Biochemist: The target is a Lentisphaerota protein containing an Fe-S hydro-lyase tartrate dehydratase beta-type catalytic domain.

Target sequence: MGLKDVNKLRSGDTVLLSGIIYTGRDALHKFLFEAKASARLPVDLKGSVVYHCGPIVVKEGDGWRVAAAGPTTSYRTSPYISDIVRRYGVKAFIGKGGLSAEASESLSKYGAVYLSAAGGCAQVLAESIVKVLDVYYYKEFGPPEAVWKLEVKDFPLLVTIDTHGKDMHREVSSLSASKVAKAIKSRE

Starting minibinder: RLTKEDIEIILEAMKPFIQINFGNPEELFEKFKKMLYKNQDLPNEELLKLFKDFQEKPKDYDV

Structural biologist: Every structure and effect here comes from computational prediction rather than measurement.

Biochemist: Does L2I make the binder stick better to the target?

Structural biologist: No, predicted binding stays roughly where it is. Ile2, in the binder's opening loop, rests against target Arg187 just as Leu2 does. The starting design remains our template, the best so far.

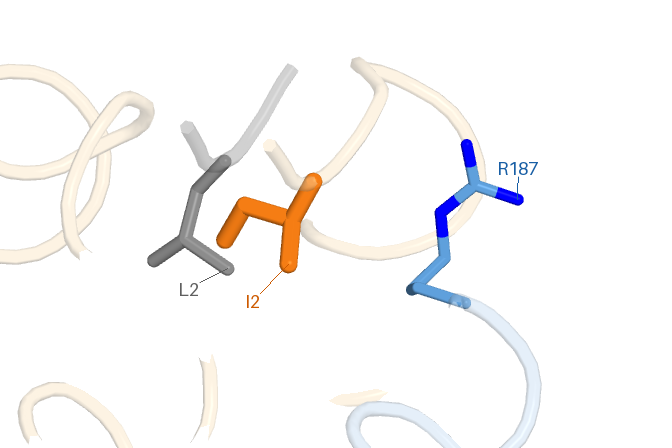
L2I beside target Arg187, with the old side chain gray, the new one orange and the target blue. Throughout, dashed lines are the polar contacts of just the one model drawn; the text counts only contacts that most of the models share.

Biochemist: Is L2D+I9V+L47K an improvement?

Structural biologist: No, it's a large predicted step backward, with no reliable binding pose. Charges replace the leucines that lie against target Arg187 and Ile184, which plausibly spoils hydrophobic packing, but no substitution is isolated.

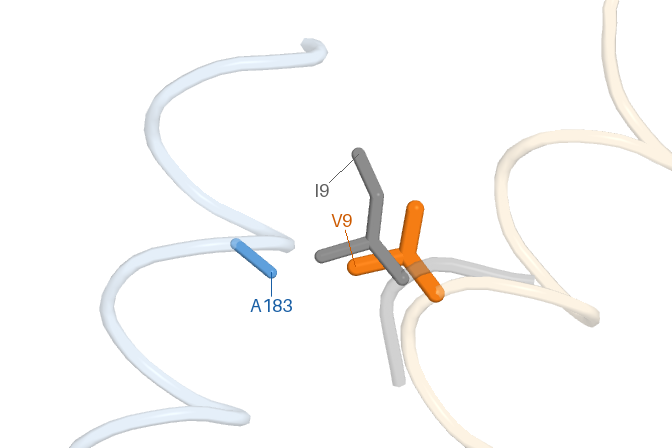
I9V with target Ala183.

Biochemist: Give me a call on R1F+N21Q+F51W: keep, cut or indifferent?

Structural biologist: Cut; modelled binding worsens. Gln21 retains the backbone hydrogen bond to target Gly97 but loses Asn21's bond to His169. The bulkier Trp51 holds target Val180 and gives up Ala177, while position 1 still only grazes Arg187. Either loss could matter.

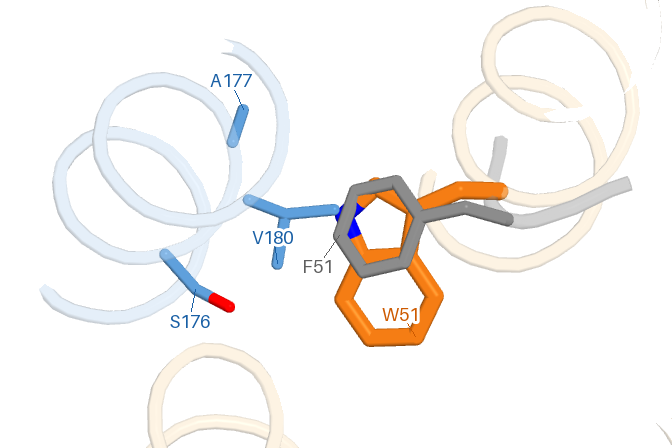
F51W with target Ser176, Ala177 and Val180.

Biochemist: Does P16M undermine what the template does well?

Structural biologist: No, it's predicted to build on it, and this mutant becomes the template. Pro16, in the binder's first helix, hardly reaches target Val172, whereas Met16 packs against it. Replacing proline may also steady the helix.

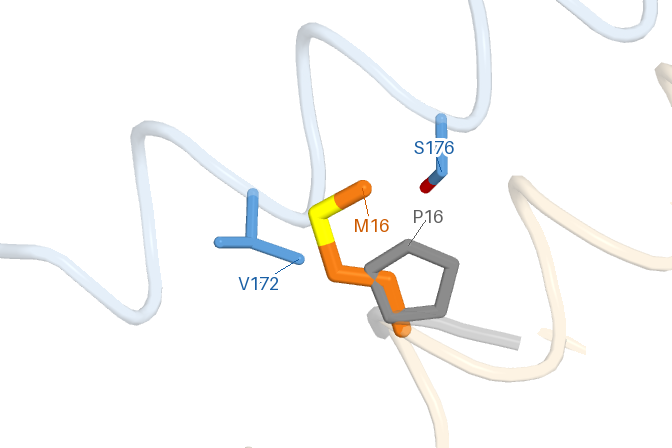
P16M with target Val172 and Ser176.

Biochemist: Would I9V+F17I+K59F be a stronger or weaker candidate?

Structural biologist: Weaker, by prediction. Phe17 lies against target Ser173, but Ile17 meets Ser176 instead. Val9 gains target Lys179, and position 59 stays off the interface. Binder Ala13, Met14 and Asn21 all lose contacts, suggesting the first helix sits less well.

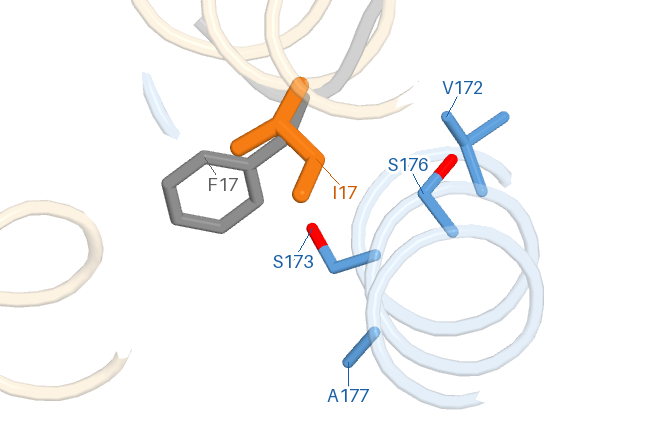
F17I with target Val172, Ser173, Ser176 and Ala177.

Biochemist: Does R1K+D6Q tighten binding?

Structural biologist: No, computed binding is about level, so the template stands. Gln6, in the first helix, preserves Asp6's hydrogen bond to target Ser186 and trades packing on Ala183 for Arg187. Lys1 remains peripheral.

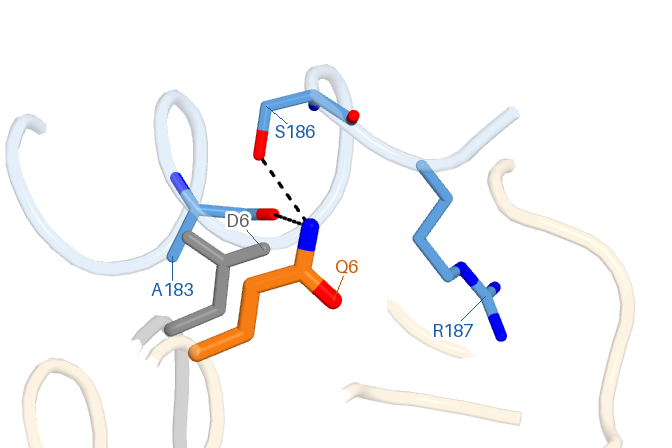
D6Q with target Ala183, Ser186 and Arg187.

Biochemist: Is N44T an improvement over the template?

Structural biologist: No, it's predicted to be on par, and we retain Asn44. In the third helix, threonine still packs against target Ile184 and hydrogen-bonds to Arg187. It lets go of Glu188, which seems dispensable.

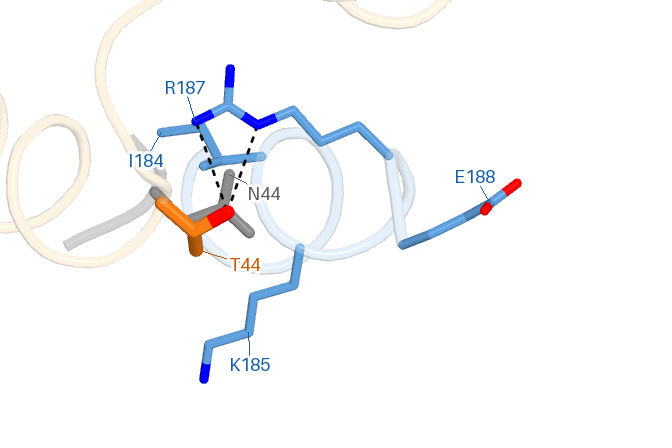
N44T with target Ile184, Lys185, Arg187 and Glu188.

Biochemist: Keep, cut or indifferent on Q55M?

Structural biologist: Indifferent; modelled binding is flat, so the template is unchanged. Met55, further along the third helix, gives up glutamine's hydrogen bond to target Ser176, retains Ala177 and adds packing on Ser173. That looks like an even trade.

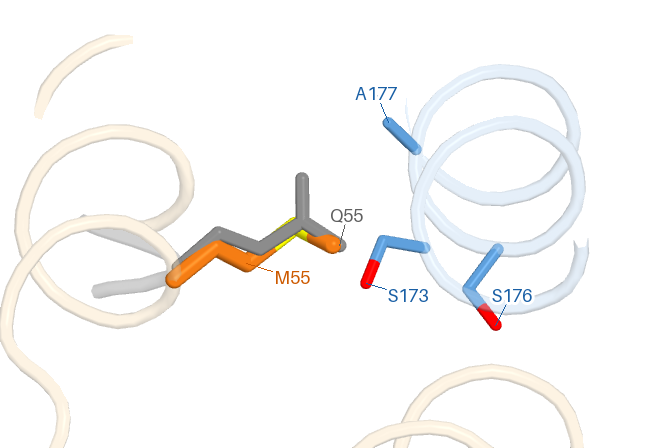
Q55M with target Ser173, Ser176 and Ala177.

Biochemist: Does L42M+Q55F undermine the template?

Structural biologist: Yes, the prediction says it does. Loop residue 42 bonds to target Arg187 through its backbone either way. Phe55 replaces the hydrogen bond to target Ser176 with packing across Ser176, Ala177 and Val180. The ring may be too bulky, though the contacts don't explain the decline.

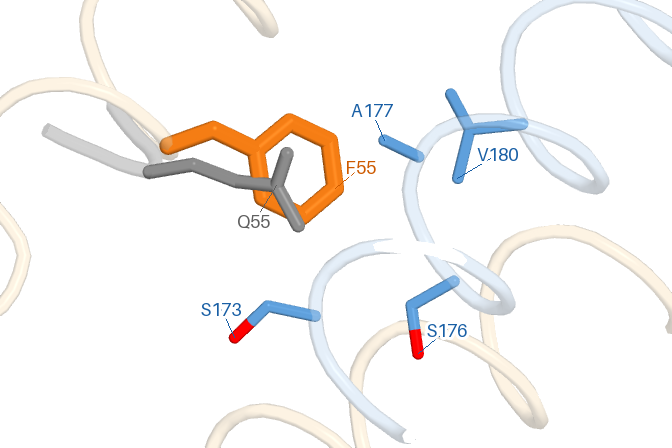
Q55F with target Ser173, Ser176, Ala177 and Val180.

Biochemist: Would F51V+Q55M be stronger or weaker?

Structural biologist: Stronger, the model suggests, and it becomes the template. Val51 retains target Val180 but no longer reaches Ile184, and Met55 rests on Ala177. Since Q55M alone is neutral, F51V appears to make the difference, at least alongside methionine. Perhaps a smaller side chain lets the helices settle together.

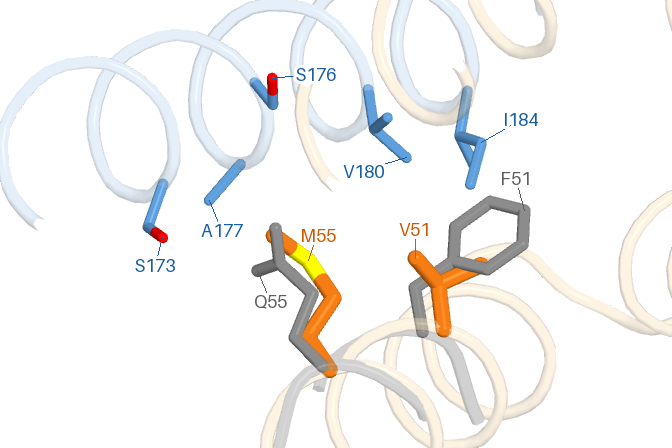
F51V+Q55M with target Ser173, Ser176, Ala177, Val180 and Ile184.

Biochemist: Does F17N+D62E make the binder stick better?

Structural biologist: No, it makes predicted binding worse. The small, polar Asn17 leaves target Ser173 for Ser176, and Glu62, in the tail, loses a faint contact with target Lys96. Isoleucine at 17 shifts the same way, hinting that the ring matters, though neither replacement comes alone.

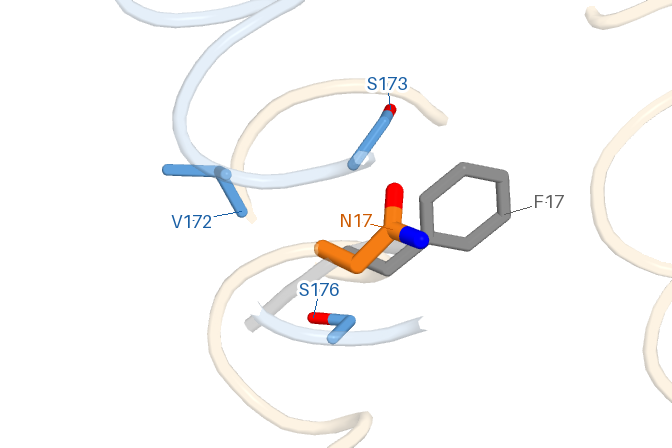
F17N with target Val172, Ser173 and Ser176.

Biochemist: Is R1K+D6Q+F22R an improvement?

Structural biologist: Yes, a predicted improvement, and our new template. Gln6 again engages target Ser186 and Arg187, and Lys1 stays peripheral. R1K+D6Q is neutral on an earlier template, which points tentatively to F22R. Neither residue at loop position 22 contacts the target steadily, so its effect may be indirect: binder Met16 regains target Val172, and Asn21 hydrogen-bonds to His169 again.

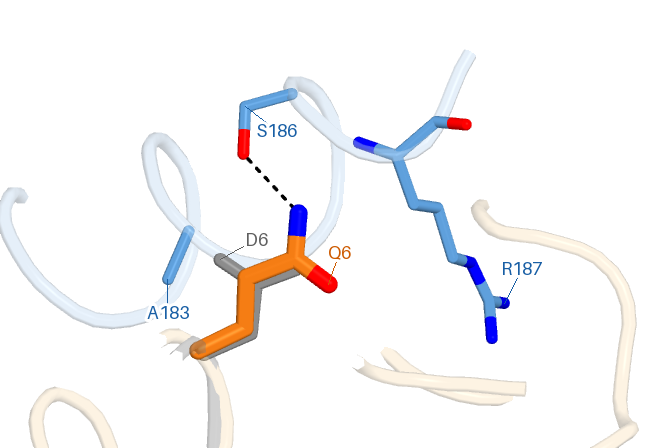
D6Q with target Ala183, Ser186 and Arg187.

Biochemist: What's your call on M14T?

Structural biologist: Cut; computed binding worsens. Met14 extends from the first helix to pack against target Val180, which the shorter, more polar threonine only brushes. This hydrophobic contact seems to need the reach.

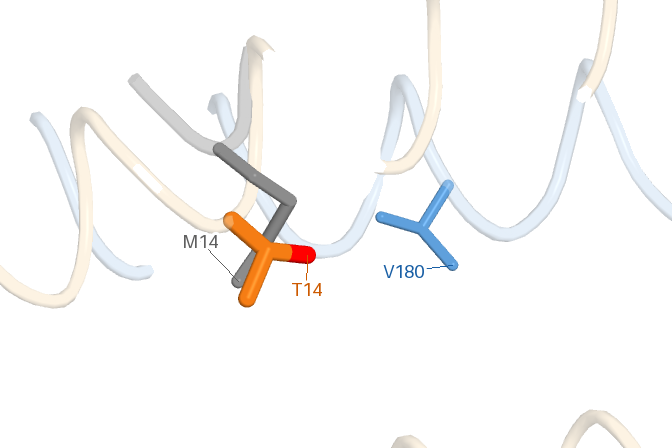
M14T with target Val180.

Biochemist: Does L2T+Q6M+Q40M undermine the template?

Structural biologist: No, it's expected to keep pace, and the template stays. Thr2 loses leucine's packing on target Ile184 and Arg187. Met6 gives up the Ser186 hydrogen bond but covers both those residues and Ala183, possibly compensating. Loop residue 40 keeps its backbone bond to target Arg187.

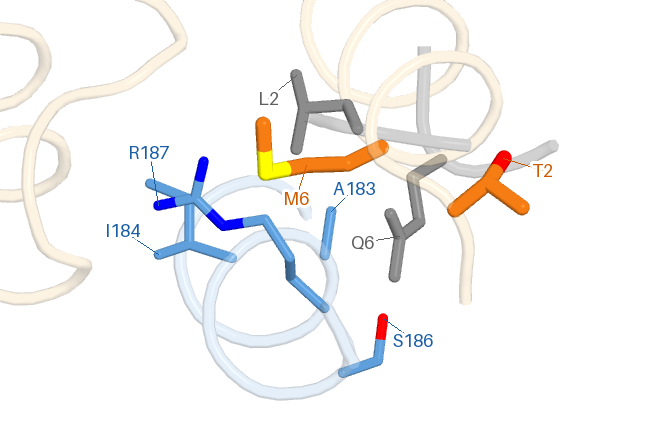
L2T+Q6M with target Ala183, Ile184, Ser186 and Arg187.

Biochemist: Would Q6F be stronger or weaker?

Structural biologist: Far weaker, by prediction. Phe6 packs against target Ala183 and Arg187 but loses the Ser186 hydrogen bond. Meanwhile binder Leu2 comes off target Ile184, and Ile9 and Ile10 come off Ala183. The methionine mutant tolerates losing that bond, so I suspect the rigid ring crowds out its neighbors.

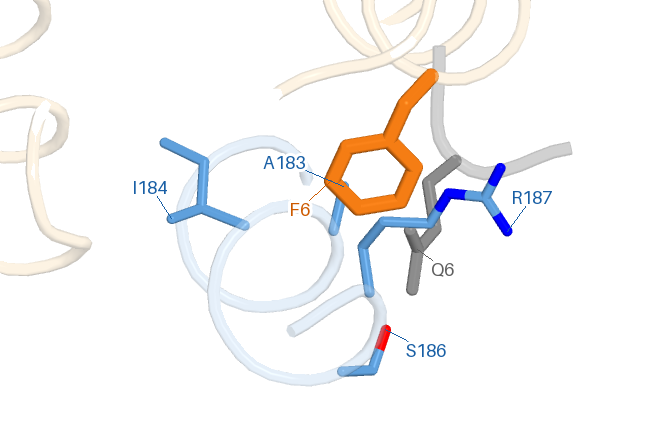
Q6F with target Ala183, Ile184, Ser186 and Arg187.

Biochemist: Which design comes out best?

Structural biologist: The one carrying R1K+D6Q+P16M+F22R+F51V+Q55M. It is predicted to bind far better than the start, with a confidently modelled interface.

Final sequence: KLTKEQIEIILEAMKMFIQINRGNPEELFEKFKKMLYKNQDLPNEELLKLVKDFMEKPKDYDV

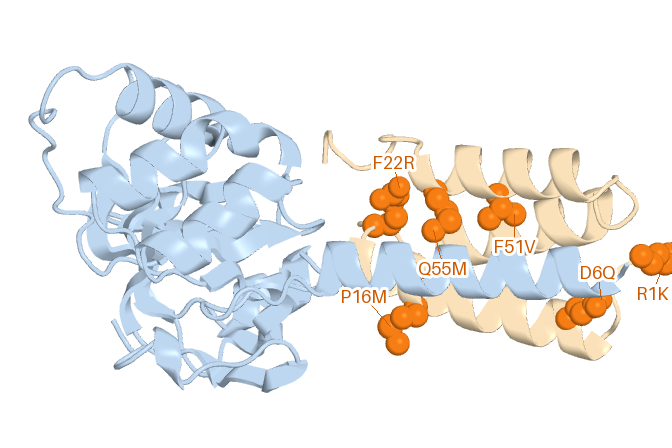
The final complex, with the target pale blue, the binder pale orange and side chains that differ from the start as orange spheres.

Biochemist: What does this target want from a binder?

Structural biologist: The predictions favor well-sized hydrophobic side chains along the target helix running from Met168 to Arg187. Binder Ile10, Met14 and Val51 cover target Val180, while Leu2, Ile10, Leu47 and Leu48 surround Ile184. Met16 and Ile20 meet target Val172, and Phe17 lies against Ser173. Methionine's reach helps at 14 and 16, whereas compact valine suits 51 when paired with Met55.

Polar groups hold the ends. Binder Asn21 bonds to target His169 and Ser173, Gln6 bonds to Ser186, and Asn44 and the backbone at 40 and 42 engage Arg187. Arg22 is worth retaining, although its role is uncertain.

The clearest things to avoid are phenylalanine at 6 and a short polar residue at 14. On evidence from combined substitutions only, the predictions also discourage charges at 2 and 47, larger rings at 51 or a ring at 55, lengthening Asn21, and removing the ring at 17.